# Substitutions in a minibinder against a plasmid stabilization system protein

The binder covered a patch of the target made of one face of a helix, the loop that follows it and a short stretch of strand. Aliphatic side chains, a glycine and a proline made much of this surface nonpolar, with a histidine and several charged residues among them. The target was a plasmid stabilization system protein from the Rhizobium/Agrobacterium group, and the binder was a 91-residue helical minibinder. Nothing here was measured: all structures and effects on binding were computational predictions.

Target sequence: MARYRLSPRAQRQMRDIWRNIAVQNEPAADRLLQRLFEKFELVAAHPEIGPARPEISAAARLIVEGRYIAIYEPTSYGAEIVVIVHGMREPSTWLD

Starting binder sequence: SESPYSISDLYELLRSVKRRAQRIVDGGSKGGKEAFSALLKEIQDLAEETVKDDPVTREDFESFFPILKKVIEKGDYESFVKLVDFFISLE

A model of the two together, with the target as the first chain:
Amino acid sequence: MARYRLSPRAQRQMRDIWRNIAVQNEPAADRLLQRLFEKFELVAAHPEIGPARPEISAAARLIVEGRYIAIYEPTSYGAEIVVIVHGMREPSTWLD
Amino acid sequence: SESPYSISDLYELLRSVKRRAQRIVDGGSKGGKEAFSALLKEIQDLAEETVKDDPVTREDFESFFPILKKVIEKGDYESFVKLVDFFISLE
Repeated sequence: MARYRLSPRAQRQMRDIWRNIAVQNEPAADRLLQRLFEKFELVAAHPEIGPARPEISAAARLIVEGRYIAIYEPTSYGAEIVVIVHGMREPSTWLD
Repeated sequence: SESPYSISDLYELLRSVKRRAQRIVDGGSKGGKEAFSALLKEIQDLAEETVKDDPVTREDFESFFPILKKVIEKGDYESFVKLVDFFISLE
């Protein structure tokens, strides 16, 4: 069974995203995380589906959900979710 | 000369394909492989007209089509719907 793993950084970013939205709208925060998790499962099952962005890193591929961009890398078990950023951030810093 | 279709037309087609694919899944339609292969052909045909002048978008679609074909061949039509939705999100 294909699996995804969140890096420690991505785990923190998921929690921070949830908190920031949940202050005003907890159901919306929950729905956003659910949509992200579903896409993480999809790329774990089909690691090649996300657009390649080799300027970020050699194996980097994208997931887009609204204004959020998750960077993942294919692995032997499926995918690793490396970072999650808001789409307005400068790409050169996404992996710092 | 340029295509009469735009990238917006391609994304509108993807949304239509998602809806039609979802109805087939929900209804258990007969001839699933044939129906889903026809939906894929619609996307491929419009993509060929639309993305020829946008190499970044063309590469993204070219990576997409083998995956859709693979899930159709496996009869995994729920994944077809999810994959089309994934690509719509890239707009």

At the start, helix 3 of the binder lay along the target loop, with Asp60 against target Pro51 and Ile67 against target His46, Glu48 and Ile49. Helix 4 contributed Lys82, Leu83, Phe86, Ser89 and Leu90, which together spanned the target's helix, loop and strand. Each step made one substitution in the incumbent, the best design up to that point, and was judged against it.

## Step 1: K82M

K82M, in helix 4, made the design far less likely to bind, by the model. Binder Lys82 had rested against target Leu42. Methionine could in principle offer similar nonpolar contact, but the variant could not be placed reliably on the target, so the cause remained unclear.

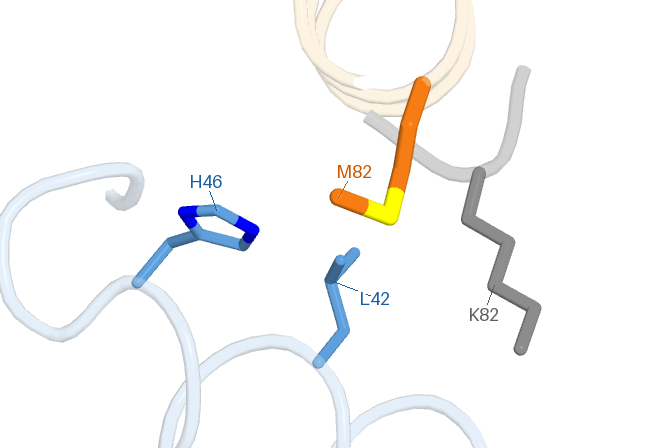
K82M beside target Leu42 and His46, with the old side chain in gray, the new one in orange and target residues in blue. In every panel, a dashed line is a polar contact in that particular model; the text counts only contacts that most of the models share.

## Step 2: I67K

With I67K, in helix 3, predicted binding became much less likely. Binder Ile67 had fitted against target His46, Glu48 and Ile49, whereas the lysine variant gave no dependable complex. Any attraction to Glu48 apparently could not make up for losing a compact hydrophobic side chain.

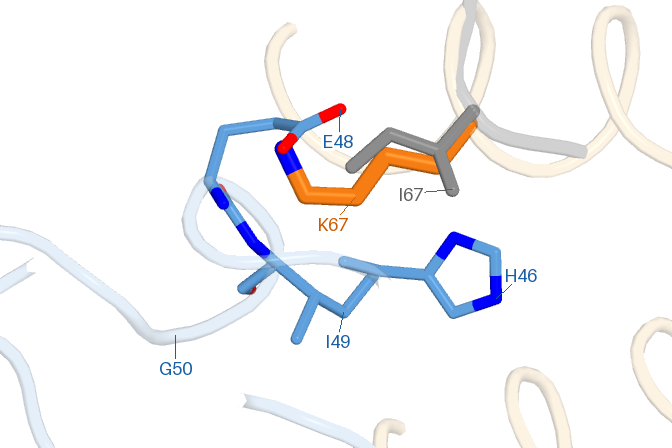
I67K, with the variant overlaid on the earlier design's pose, beside target His46, Glu48, Ile49 and Gly50.

## Step 3: K82I

The model rated K82I far less likely to bind than the starting design. The contact of binder Lys82 with target Leu42 again gave way to an uncertain placement. Since both a flexible and a branched hydrophobic replacement had fared badly, lysine's charge or polar tip may have mattered.

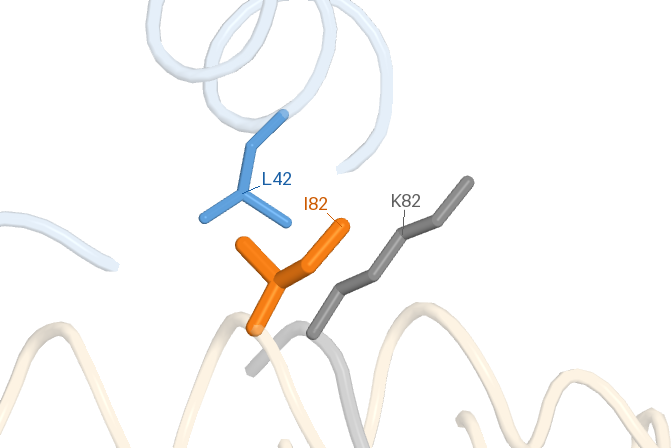
K82I beside target Leu42.

## Step 4: S63N

S63N, in helix 3, made binding far more likely in the model, and this variant became the incumbent. Binder Ser63 had only grazed target Glu48, while Asn63 grazed both Glu48 and Arg61. An amide is compatible with such charged neighbours, but these faint contacts did not explain so large a gain.

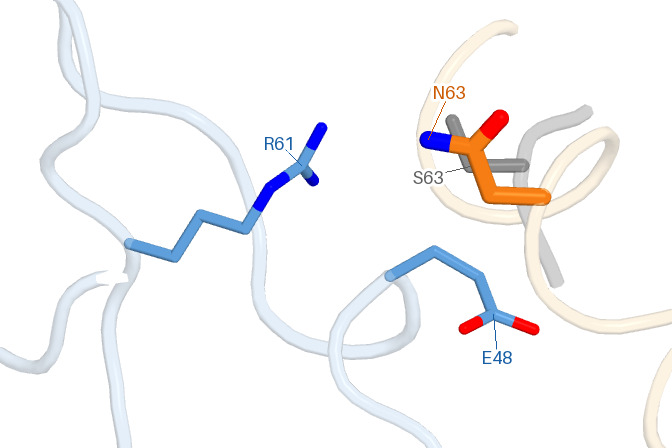
S63N beside target Glu48 and Arg61.

## Step 5: S89Y

The predicted chance of binding fell steeply with S89Y, near the end of helix 4. Binder Ser89 had formed a hydrogen bond with target Lys39 and sat against target Val64. The tyrosine variant had no trustworthy binding geometry, perhaps because its ring was too large for that space.

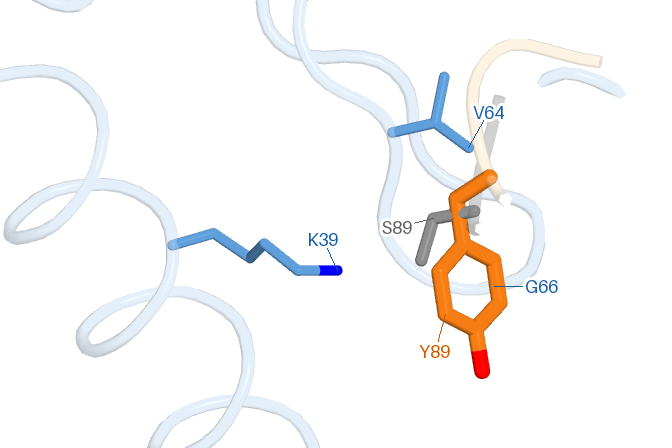
S89Y with target Lys39, Val64 and Gly66.

## Step 6: I67V

I67V was more likely to bind, by the model, and was carried forward alongside S63N. Binder Val67 kept isoleucine's contacts with target His46, Glu48 and Ile49, although binder Leu83 lost touch with His46. Valine is also branched at the beta carbon but is one carbon smaller, which may have let it sit more comfortably against the loop.

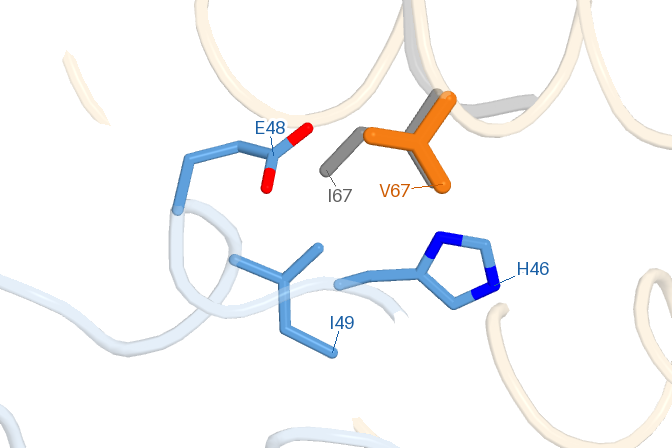
I67V beside target His46, Glu48 and Ile49.

## Step 7: S89L

S89L left the design much less likely to bind, according to the model. Leucine could not reproduce the hydrogen bond from binder Ser89 to target Lys39, and no reliable complex emerged. Although serine had also touched the nonpolar target Val64, this result and S89Y suggested a need for something small and polar.

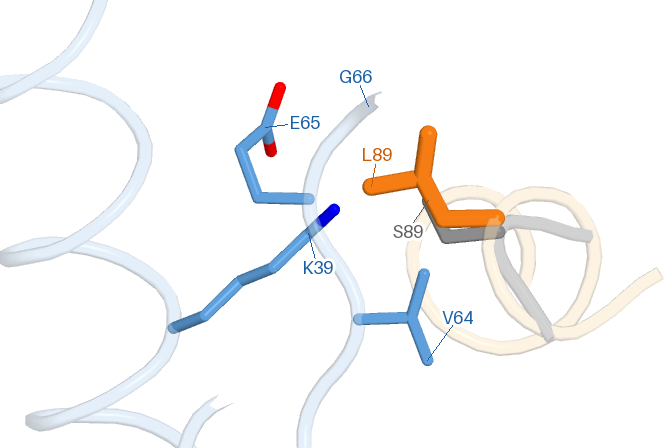
S89L, with the variant overlaid on the earlier design's pose, beside target Lys39, Val64, Glu65 and Gly66.

## Step 8: V67M

Binding was computed to be far less likely with V67M. Binder Met67 still met target Glu48 and Ile49 but lost valine's contact with His46. Binder Leu83 regained His46, and binder Ser89 gained a hydrogen bond to the backbone of target Val64, yet neither compensated. A long, flexible side chain probably fitted the loop less well than a short, branched one.

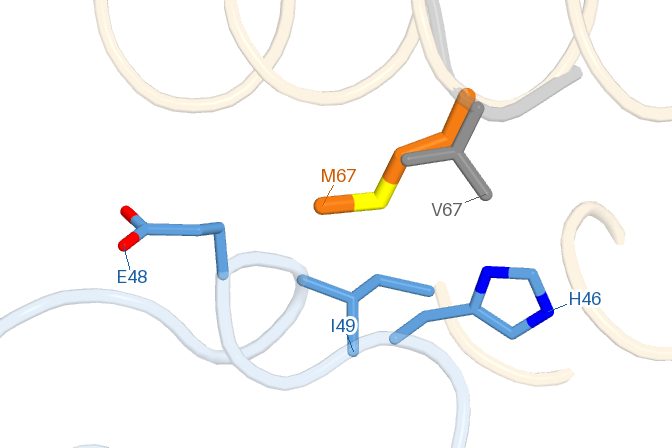
V67M with target His46, Glu48 and Ile49.

## Step 9: T50V

T50V, in helix 2, left the modelled likelihood of binding about the same and was not kept. Neither threonine nor valine at this binder position made lasting contact with the target, consistent with the indifference to swapping a hydroxyl for a methyl group.

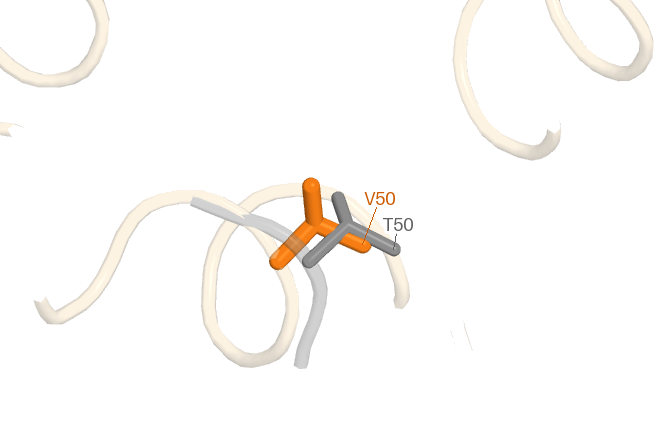
T50V, with no target residue near enough to be drawn.

## Step 10: F86L

F86L, in helix 4, sharply lowered the predicted likelihood of binding. The ring of binder Phe86 had reached target Lys39, Leu42 and Val43 in the helix, Ile49 and Gly50 in the loop, and Ile63 in the strand. Leucine retained only Leu42 and Ile63.

Elsewhere, binder Phe64 picked up target Ile49 and binder Leu83 picked up target His46, while binder Leu90 lost target Val64. Hydrophobicity alone seemed insufficient at position 86, where the broad aromatic ring had bridged all parts of the site.

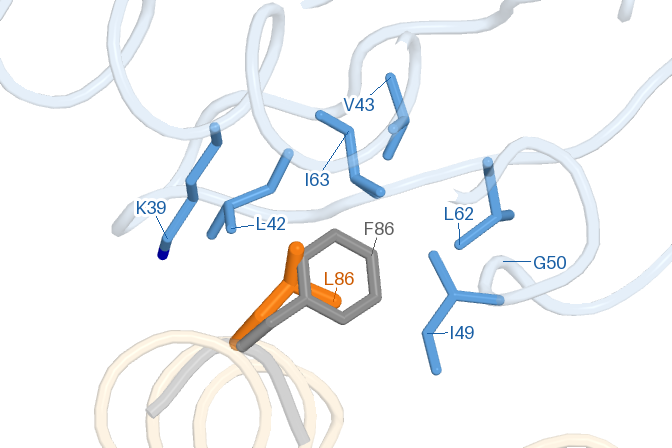
F86L among target Lys39, Leu42, Val43, Ile49, Gly50, Leu62 and Ile63.

## Step 11: L83A

The L83A variant, altered in helix 4, was about as likely to bind as the incumbent, by the model, so leucine stayed. Binder Leu83 had pressed against target Leu42 and Ile49, which alanine scarcely reached, and binder Lys82 also lost Leu42. New contacts may have offset this: binder Phe64 met target Ile49, and binder Lys70 formed a salt bridge with target Glu48.

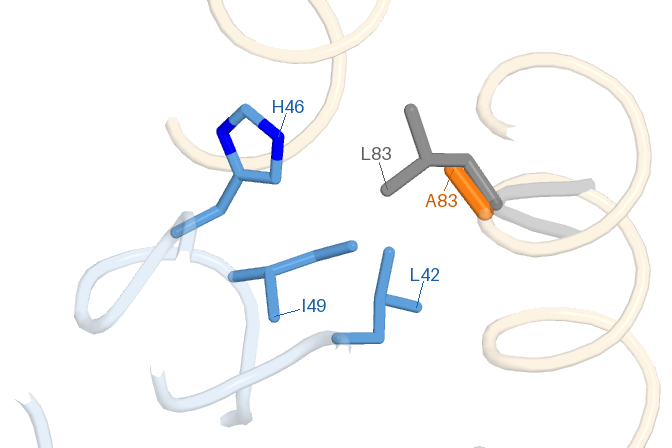
L83A beside target Leu42, His46 and Ile49.

## Step 12: F64A

F64A, in helix 3, raised the predicted likelihood of binding, making S63N + I67V + F64A the incumbent. Binder Phe64 had made no persistent target contact, and Ala64 only brushed target Ile49.

The clearer changes lay nearby. Binder Asp60 and Lys70 formed salt bridges with target Arg53 and Glu48, respectively, and binder Leu83 recovered target His46. Removing the bulky ring may have let helix 3 settle more favorably along the loop.

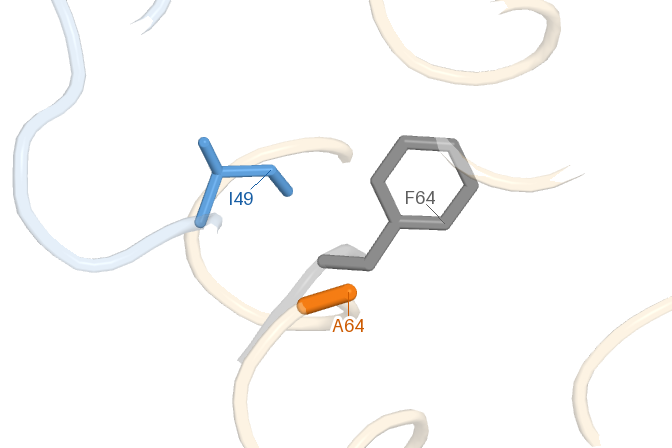
F64A beside target Ile49.

## Step 13: K70N

K70N, in helix 3, made no appreciable difference to the computed chance of binding and was not adopted. The salt bridge from binder Lys70 to target Glu48 disappeared, and the shorter, neutral asparagine found no regular partner. Binder Phe86 also lost a contact with target Pro51. Both interactions therefore appeared dispensable.

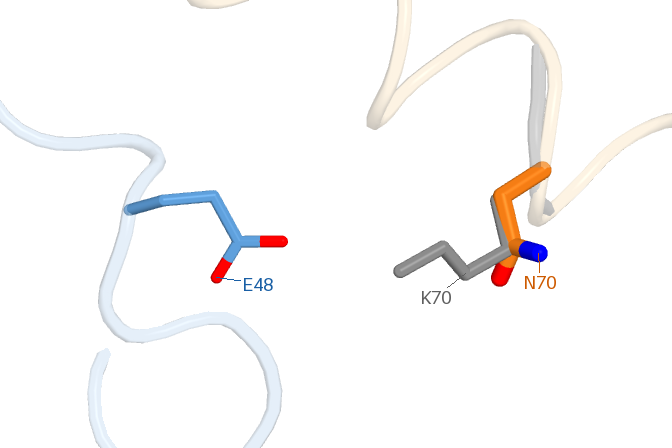
K70N beside target Glu48.

## Step 14: Q22K

By the model, binding was about equally likely after Q22K, in helix 1, and the incumbent stood. Neither glutamine nor lysine at this binder position engaged the target consistently. The salt bridge between binder Lys70 and target Glu48 was lost here too, again at no evident cost.

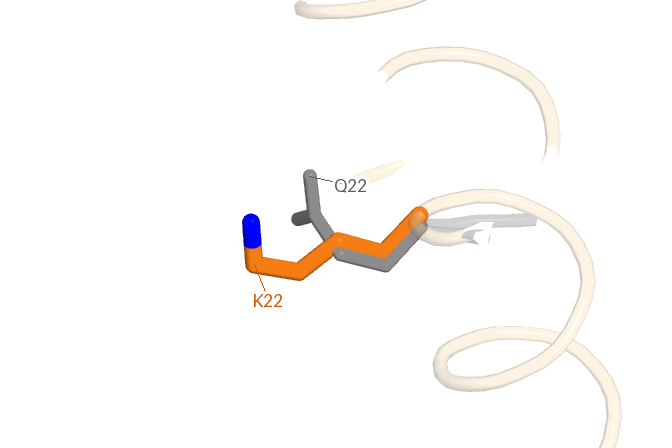
Q22K, with no target residue close enough to appear.

## Step 15: V67Y

V67Y gave a design that the model found far less likely to bind. Binder Tyr67 kept valine's contacts with target His46, Glu48 and Ile49 and added a hydrogen bond to the Glu48 backbone. Binder Lys70 lost its salt bridge, but that had been tolerated before. The contacts thus offered no clear explanation, though a large ring may have been hard to accommodate against the loop.

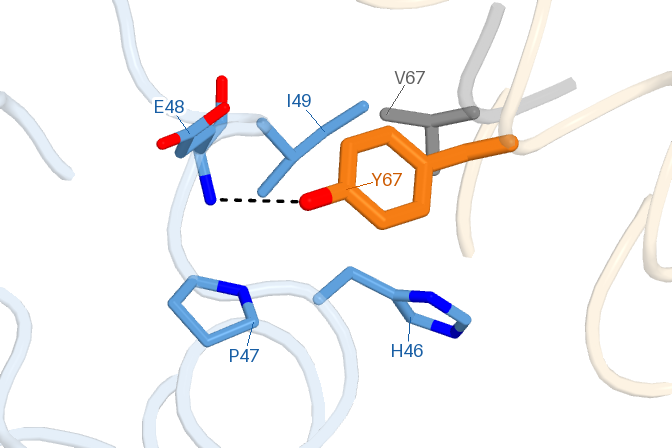
V67Y with target His46, Pro47, Glu48 and Ile49.

## Step 16: D60L

Predicted binding became far less likely with D60L, in helix 3. Binder Leu60 still lay against target Pro51 but could not keep aspartate's salt bridge to target Arg53, and the binder shifted on the target.

In the new arrangement, binder Glu59 met Pro51 and paired with Arg53, and binder Asn63 formed a hydrogen bond to the backbone of target Glu48. However, binder Lys82 lost target Leu42, and binder Phe86 lost target Val43 and Gly50. Asp60 may therefore have helped hold an alignment that seated helix 4 well.

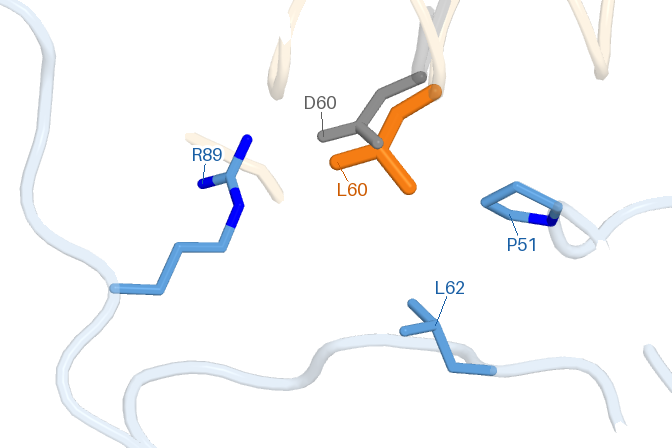
D60L, with the old binder overlaid on the new pose, beside target Pro51, Leu62 and Arg89.

## Step 17: S89D

S89D was essentially neutral for the modelled chance of binding, and serine was retained. Binder Asp89 replaced the hydrogen bond to target Lys39 with a salt bridge, but also came near the negatively charged target Glu65, so attraction and repulsion may have cancelled. Binder Lys70 lost its pairing with target Glu48, and binder Phe86 lost target Pro51. Unlike tyrosine and leucine, aspartate offered Lys39 a short polar partner, which plausibly explained the tolerance.

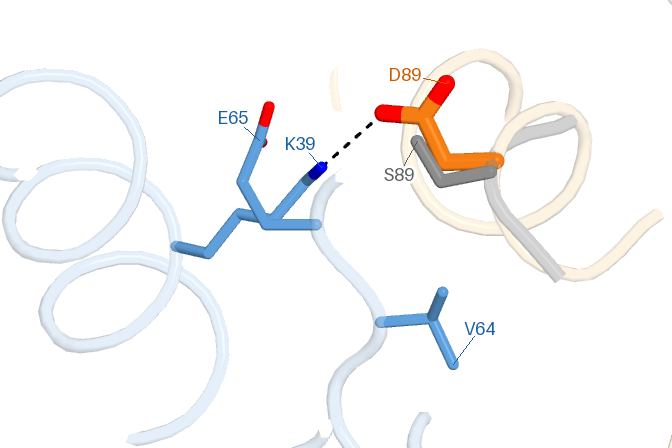
S89D with target Lys39, Val64 and Glu65.

## Step 18: N63A

The model judged N63A about as likely to bind as the incumbent, which kept its place. Binder Ala63, like asparagine, made only glancing contact with target Glu48, while binder Phe86 lost target Pro51. The amide was apparently unnecessary in this background, and the earlier advantage over serine remained unexplained.

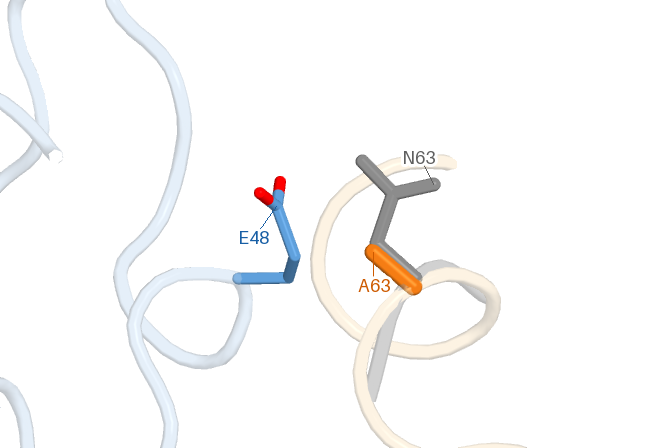
N63A beside target Glu48.

## Step 19: L83F

With L83F, the design was much less likely to bind, by the model. Binder Leu83 had nestled against target Leu42, His46 and Ile49, but the phenylalanine variant had no convincing placement. Given that alanine had been tolerated, crowding seemed a likelier cause than the loss of leucine's contacts.

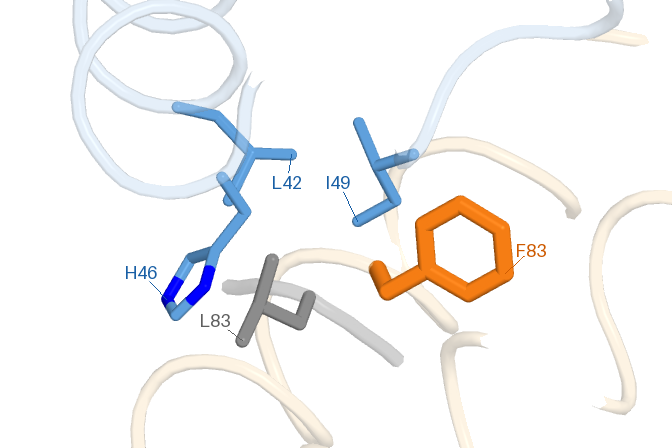
L83F beside target Leu42, His46 and Ile49.

## The final design: S63N + F64A + I67V

The highest-ranked design in the series was S63N + F64A + I67V, which the model found far more likely to bind than the start.

Final binder sequence: SESPYSISDLYELLRSVKRRAQRIVDGGSKGGKEAFSALLKEIQDLAEETVKDDPVTREDFENAFPVLKKVIEKGDYESFVKLVDFFISLE

Its interface was predicted with confidence, and all its substitutions lay in helix 3. That helix followed the target loop, with binder Val67 against target His46, Glu48 and Ile49, flanked by the salt bridges of binder Asp60 and Lys70. On helix 4, binder Lys82 and Leu83 covered target Leu42, binder Phe86 spanned the site, and binder Ser89 held its hydrogen bond to target Lys39. Binder Phe87 lay against target Ile49, and binder Leu90 against target Pro51 and Val64.

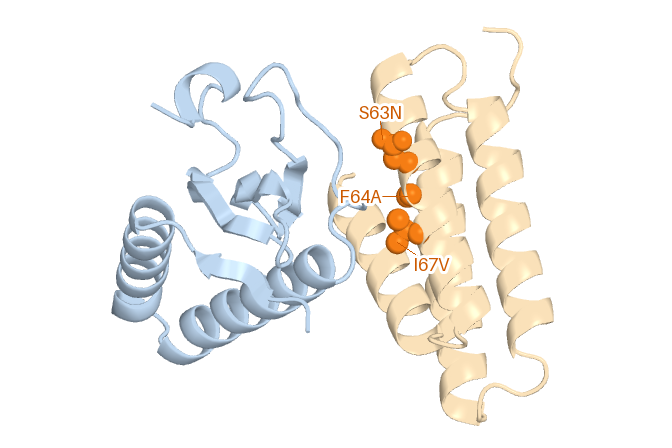
The whole final complex, with the target in pale blue, the binder in pale orange and side chains that differ from the start as orange spheres.

## What this target wants from a binder

The predictions favored an aromatic ring at binder position 86, bridging the target's helix, loop and strand, and a small, branched hydrophobic residue at position 67. Valine did best there, ahead of isoleucine. They also favored aspartate at binder position 60, facing target Arg53, lysine at 82 beside target Leu42, and a short polar residue, serine or aspartate, at 89 next to target Lys39.

Around these binder positions, the model preferred alanine to phenylalanine at 64 and accepted leucine or alanine at 83. At 63, asparagine ranked well above serine, and alanine later matched it. The salt bridge from position 70 appeared optional, and the substitutions at 22 and 50 made little difference. Binder Phe87 and Leu90 added nonpolar contact but were never varied.

By the predictions, the binder changes to avoid were shrinking Phe86 to leucine, placing long or bulky side chains at 67, enlarging Leu83 to phenylalanine, and replacing Asp60, Lys82 or Ser89 with hydrophobic residues. Although much of the target patch was nonpolar, the model favored closely fitted side chains with polar neighbours over added hydrophobic bulk.